# Side-chain swaps in a minibinder for proteasome assembly chaperone 4

The starting design was a 76-residue minibinder, with a short strand and two helices, set against proteasome assembly chaperone 4 from Mucorales (the target sequence may be just one domain).

Target: MAEPRFMIHQATHLFMTDPIYFQIVQMQGANMVWVGKQSGKMGDLAVSVPAFGSQNIPSATTVLGSDVKEYSRNLARRLALKYGEQFYVSLDISSQDDMLNAFVEKKLNELVKTTLV

Starting binder: DEETESYYLDDINPDSISDNEVYQRINPVGYKLQKAIEKAMEKLKKGKEDPEEIEKKLIKELKEIIKEYNKEIEEQ

The two are predicted to dock like this:
């Protein structure tokens, strides 16, 4: 039985002129995702688990922060559905900016795909 | 500009991992969060404790770690 290996993956992307920072702490069957800005502040936190047994849709719950638009929760749910793993997602970005939110999801998916190698 | 960096966390000293100041700041808290989650996952795998209590304790621990970290960076 192999012992788990944990990796940190990170990438920085410019949204217009603003750098957006991405980090994934990859565990065995779970991932801690942070997306934020230069301060390094951790924003809203949501957790999701993949569907098992009789459920077809992953469950997701907001753990910390305001869930006004439910973006961190919905992103965590979509990631768990797509990759079949647990995701903890902390976002320190404005949930009011739909263009930024789409950019973040696109770049985050690109980064998650590199972890599947 | 958009280079992905990856490294193993098992025995990594968080203070020495990255030259980027943002990642240097967040990496130690990422390590604490990872350890809390790993501990909860081990308890769930053993199956000797109530899963709802394990999750409740994990969530409380994650909140405290994040709140302490955010307070620390706001005081800089």

The binder's strand paired with the target's edge strand, through backbone hydrogen bonds to Phe6, Ile8 and Gln10. Its first helix lay across the target's sheet, over Tyr21, Met32 and Trp34, and its second ran past the target's Met42, Leu45, Val63 and Tyr88. All structures and changes in binding described here were computed, and none was measured. Each variant was made from, and compared with, the best design so far, called the parent.

1. N70R replaced an asparagine on the second helix that hydrogen-bonded to the backbone of the target's Met42. The variant underperformed badly in silico. It could not be placed reliably on the target, so its contacts are unknown. A short amide may reach that backbone in a way that a long, charged arginine cannot.

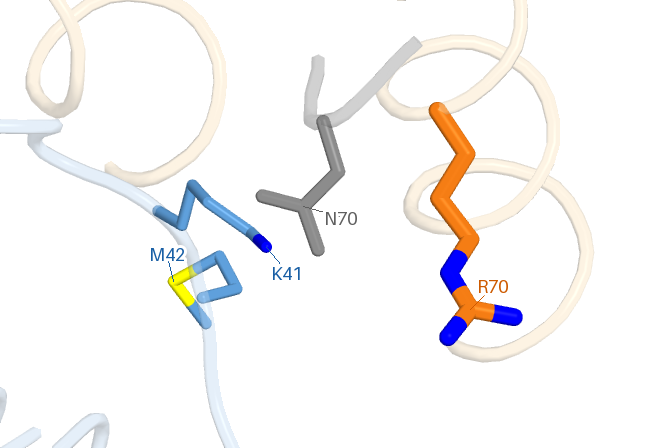
N70R near the target's Lys41 and Met42, with the old side chain gray, the new one orange and target residues blue. These views use one predicted model apiece and draw its polar contacts as dashes; the text counts only contacts that most of the models share.

2. Y23F removed the hydroxyl from a first-helix tyrosine that packed against the target's Gln10 and Tyr21 and hydrogen-bonded to Thr12 and the backbone of Ala11 and Phe22. In silico, it matched the parent, which was retained. Phenylalanine kept the packing and lost all those hydrogen bonds, suggesting that they added little net benefit.

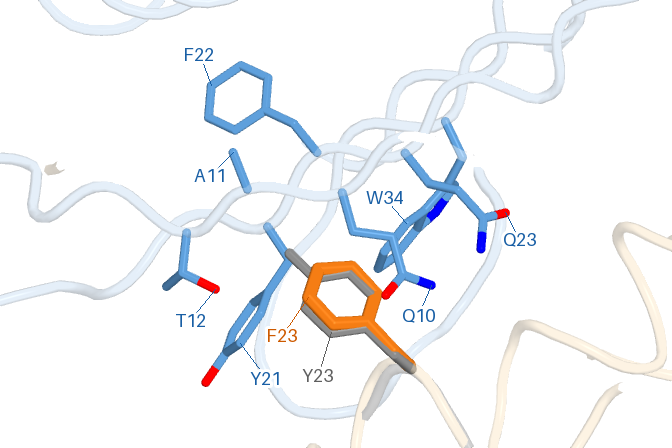
Y23F among the target's Gln10, Ala11, Thr12, Tyr21 and Phe22.

3. L58D put an acid on the second helix, where leucine had rested against the target's Tyr88. This variant underperformed in silico. Aspartate found no lasting partner, and the binder's Leu33 lost touch with the target's Met32. Since Y23F had shed the Tyr88 contact harmlessly, the cost more likely came from placing a charge in nonpolar surroundings.

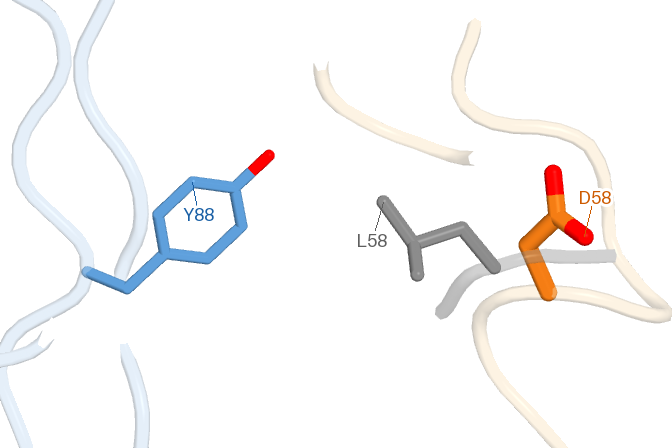
L58D beside the target's Tyr88.

4. L9M+I26P+Y69N changed the strand and both helices. Binder Leu9 had paired with the target's Phe6 and packed on it and Ile8, Ile26 had touched Trp34 and Met42, and Tyr69 had covered Gly40 and Met42, hydrogen-bonding to the Gly40 backbone. The combination underperformed by a wide margin in silico, with no dependable pose. Proline within a helix is an obvious suspect, but no swap was isolated.

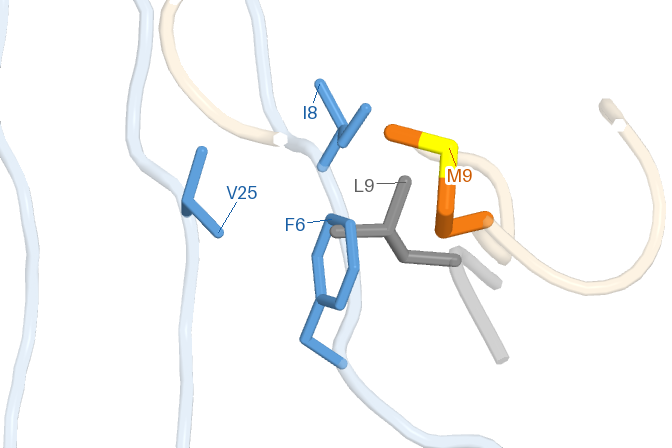
L9M near the target's Phe6, Ile8 and Val25.

5. K63R exchanged basic residues on the second helix, where lysine lay against the target's Val63 and Leu64 and hydrogen-bonded to the Val63 backbone. Predicted binding hardly moved, and the parent stayed. Arginine preserved both interactions with Val63, while the binder's Lys67 took over at Leu64. Either long, basic side chain seemed adequate.

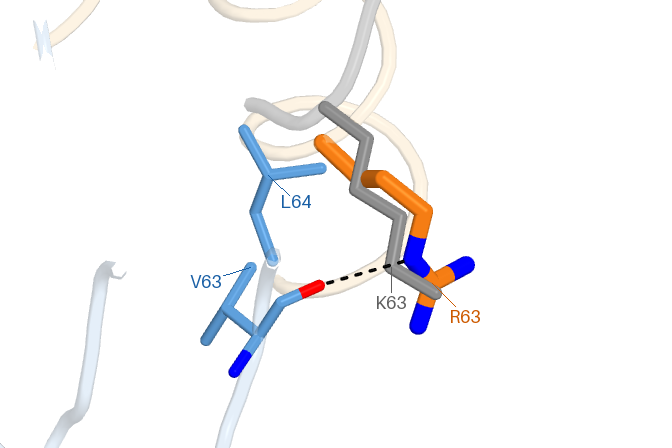
K63R alongside the target's Val63 and Leu64.

6. L9Y+V22R+Y69S altered binder Leu9, beside the target's Phe6 and Ile8, and Tyr69, over Gly40 and Met42. It also replaced Val22, which nestled against the target's Tyr21, Trp34 and Gln38. The result was severe underperformance in silico and no trustworthy placement. Crowding on the strand, a charge among aromatics or the loss of the Tyr69 ring could each have contributed.

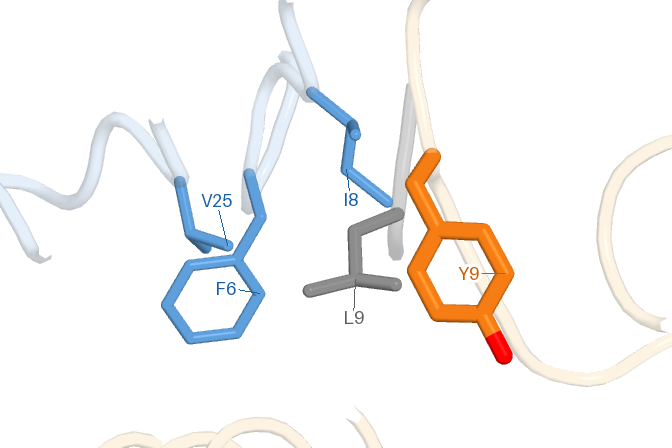
L9Y near the target's Phe6, Ile8 and Val25.

7. S18M+L62F+N70D replaced a loop serine that grazed the target's Gln10, a leucine packed against Leu45 and Tyr88, and the asparagine bonded to the Met42 backbone. Together they underperformed heavily in silico, leaving the binding mode uncertain. Aspartate lacks asparagine's hydrogen-bond donor, and phenylalanine might crowd the leucine's site, but the effects could not be separated.

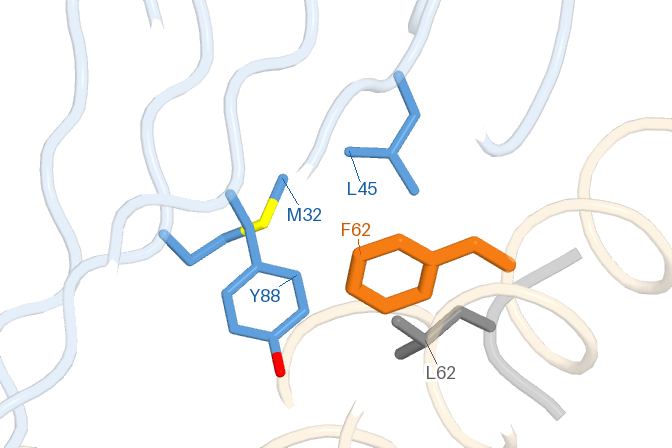
L62F, overlaid on the parent's pose, with the target's Met32, Leu45 and Tyr88.

8. E38L made a first-helix position hydrophobic where glutamate had leaned on the target's Phe6. In silico, the variant underperformed drastically, and no convincing complex emerged. Leucine would seem a natural neighbour for an aromatic ring, so the contacts do not explain this.

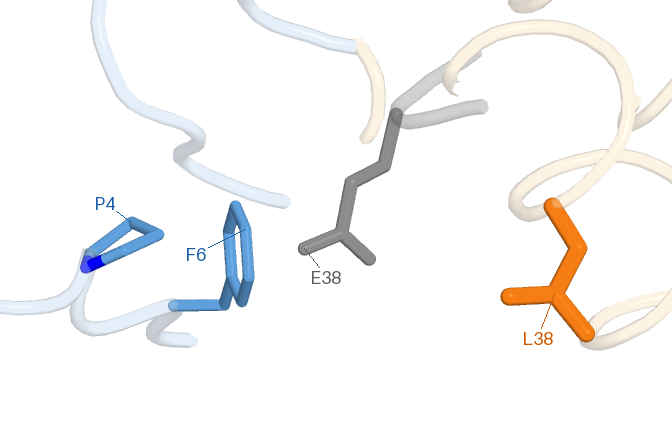
E38L, overlaid on the parent's pose, with the target's Pro4 and Phe6.

9. I59F enlarged a second-helix residue that touched only the target's Val63. It outperformed the parent in silico and was carried forward. Phenylalanine kept that contact and also reached the target's Val47, probably covering more of a nonpolar patch than isoleucine could.

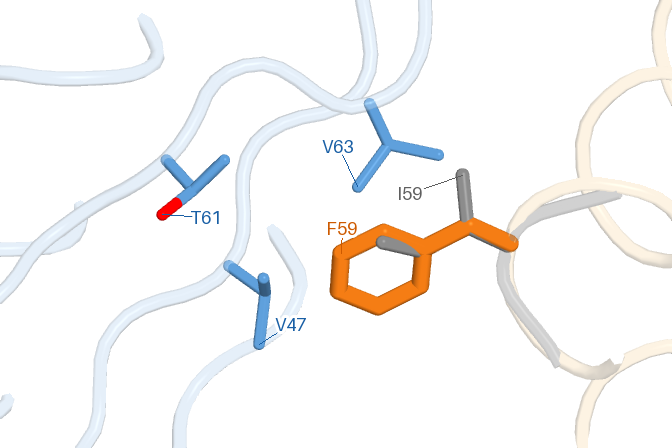
I59F with the target's Val47, Thr61 and Val63.

10. L9A trimmed the strand leucine lying against the target's Phe6 and Ile8. The variant was level with the parent in silico and was not kept. Alanine retained the backbone pairing and touched both residues, although the binder's Glu38 slipped off Phe6. The main chain apparently mattered more here than a large side chain.

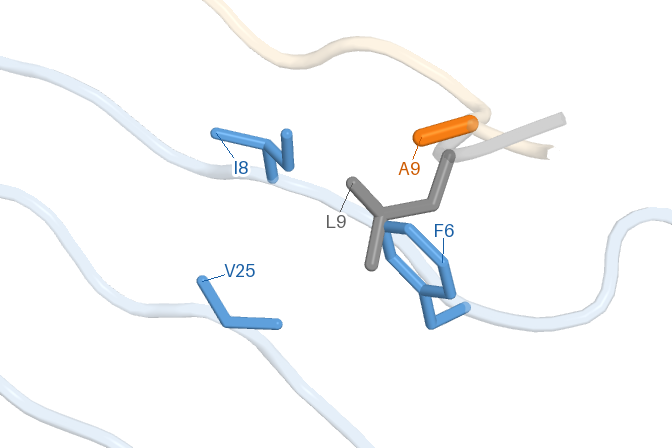
L9A near the target's Phe6, Ile8 and Val25.

11. S18L+V22L+I73T changed binder Ser18, now hydrogen-bonded to the target's Gln10, along with Val22, against Tyr21, Trp34 and Gln38, and Ile73, which brushed Ser39 and Lys41. This set underperformed sharply in silico and gave no reliable pose. Positions 18 and 22 had each figured in an earlier large loss, but neither was changed alone, so the cause stayed open.

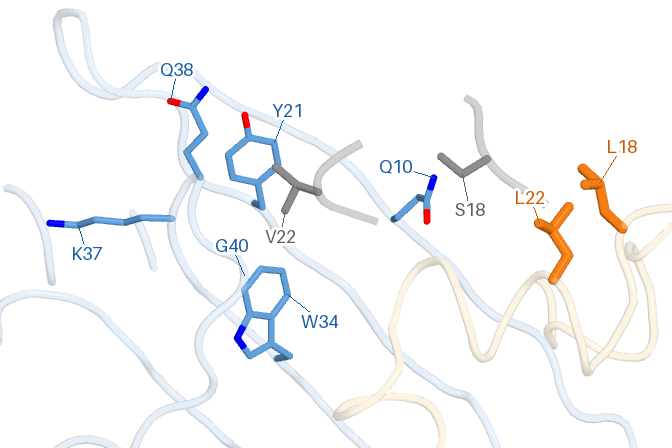
V22L and S18L, overlaid on the parent's pose, with the target's Gln10, Tyr21, Trp34 and Gln38.

12. Y23Q put a flexible amide in place of the tyrosine that packed on the target's Gln10 and Tyr21 and hydrogen-bonded around Thr12. Here the design underperformed greatly in silico. Glutamine held no steady contact, and the binder's Arg25 lost its bond to the backbone of the target's Gln38. Given that phenylalanine was tolerated, the aromatic ring was probably what this site needed.

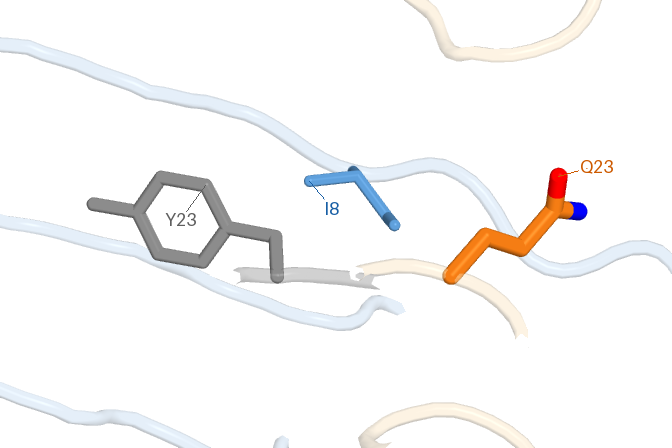
Y23Q, with the parent overlaid on the variant's pose, and the target's Ile8.

13. I26F placed a ring on the first helix, where isoleucine met the target's Trp34 and Met42. It made no appreciable difference in silico, so the parent stood. Phenylalanine kept both contacts and added the target's Gln23, while the binder's Thr4 lost Leu111. There was evidently room for bulk, but no predicted reward.

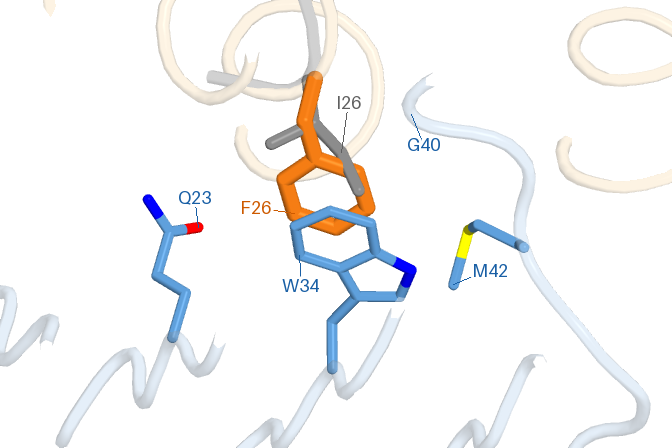
I26F among the target's Gln23, Trp34, Gly40 and Met42.

14. T4L replaced a threonine in the binder's N-terminal loop that touched Leu111 on a target helix. The variant and parent were comparable in silico, and the swap was dropped. Leucine packed on the target's Thr115 instead, seemingly trading one peripheral contact for another.

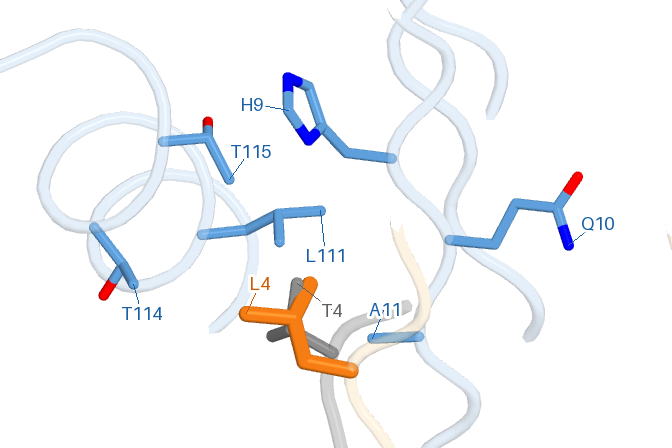
T4L near the target's His9, Leu111, Thr114 and Thr115.

15. E2G removed the side chain of a loop glutamate that, in this parent, packed against the target's Thr12 and paired with its backbone. Glycine outperformed glutamate in silico, and this variant became the parent. The backbone bond survived, the binder's Asn27 gained a hydrogen bond to the target's Gln10, and its Tyr7 stopped packing there. Glycine's flexibility may have eased the pairing, though the contacts offer no clear explanation.

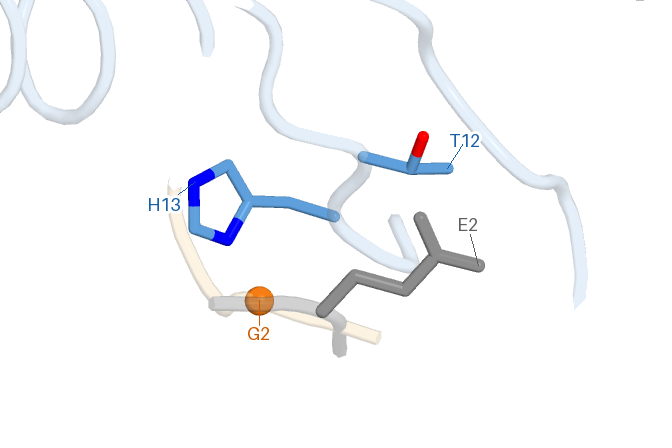
E2G beside the target's Thr12 and His13.

16. I66R introduced a charge where a second-helix isoleucine sat among the target's Met42, Leu45 and Leu64. The swap underperformed in silico. Arginine made a salt bridge with the target's Asp44 and hydrogen bonds to the Met42 and Gly43 backbone, but lost Leu45, and binder Ile26 and Lys63 also lost packing. The new polar bonds probably could not repay the disturbance to a hydrophobic cluster.

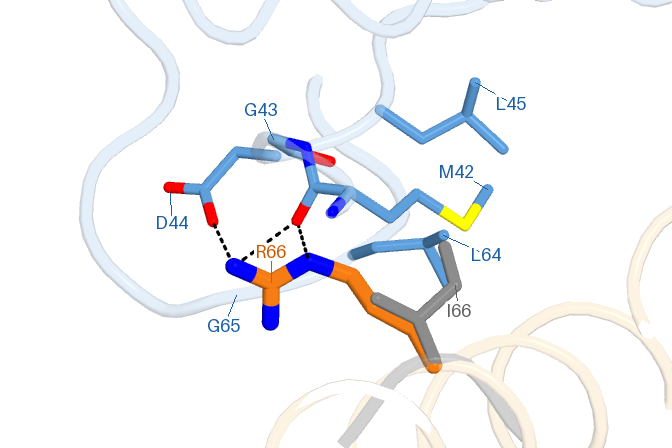
I66R among the target's Met42, Gly43, Asp44, Leu45 and Leu64.

17. G30M+Q34A+K63R changed a first-helix glycine that scarcely reached the target's Gln23 and Val25, a glutamine packed on Phe6, Val25 and Met27, and the lysine against Val63 and Leu64. The trio outperformed the parent in silico and was kept. Methionine spread over the target's Gln23, Val25, Met32 and Trp34, alanine still touched Phe6 and Met27, and arginine added a hydrogen bond to the Val63 backbone. Methionine plausibly filled a gap, with alanine making room. K63R alone had been neutral in an earlier parent, but the credit cannot be assigned to any one swap.

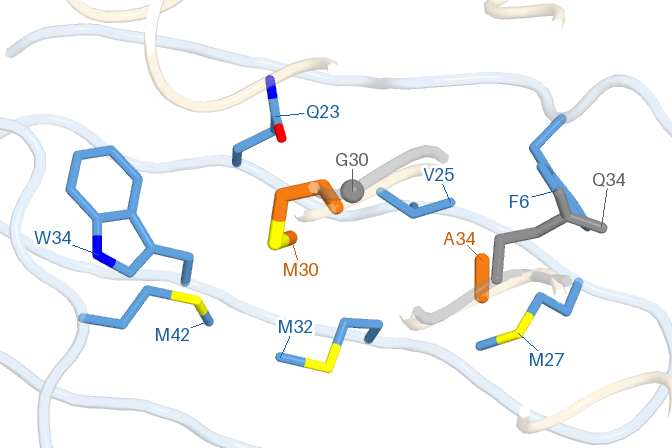
G30M and Q34A over the target's Phe6, Gln23, Val25, Met27, Met32 and Trp34.

The best design carried E2G+G30M+Q34A+I59F+K63R. It far outperformed the starting design in silico, and its interface was predicted with confidence.

Final binder: DGETESYYLDDINPDSISDNEVYQRINPVMYKLAKAIEKAMEKLKKGKEDPEEIEKKLFKELREIIKEYNKEIEEQ

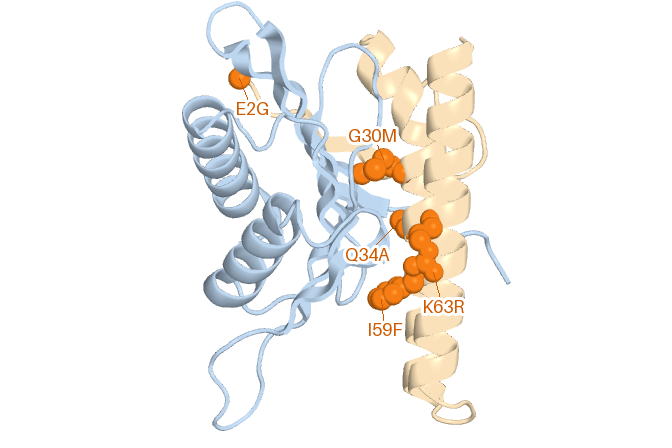
The final complex, with the target pale blue, the binder pale orange and side chains that differ from the start as orange spheres.

For this target, the predictions favor a binder that pairs with the edge strand and covers the nearby nonpolar surface. Along that pairing, small residues sufficed at binder positions 2 and 9. The first helix did best with an aromatic ring at 23 against the target's Tyr21, a hydrophobe at 26 on Trp34, and methionine at 30 together with alanine at 34 over the sheet. On the second helix, the predictions favor phenylalanine at 59 over the target's Val47 and Val63, a long basic residue at 63, isoleucine at 66 beside Leu45, and asparagine at 70 for the Met42 backbone.

They argue against aspartate at 58, arginine at 66 or 70, glutamine at 23 and leucine at 38. Binder Ser18, Val22, Leu62, Tyr69 and Ile73 were changed only in combinations that fared poorly, so keeping them is prudent, although their individual importance is unknown. Extra contacts alone, even a salt bridge, did not ensure better predicted binding.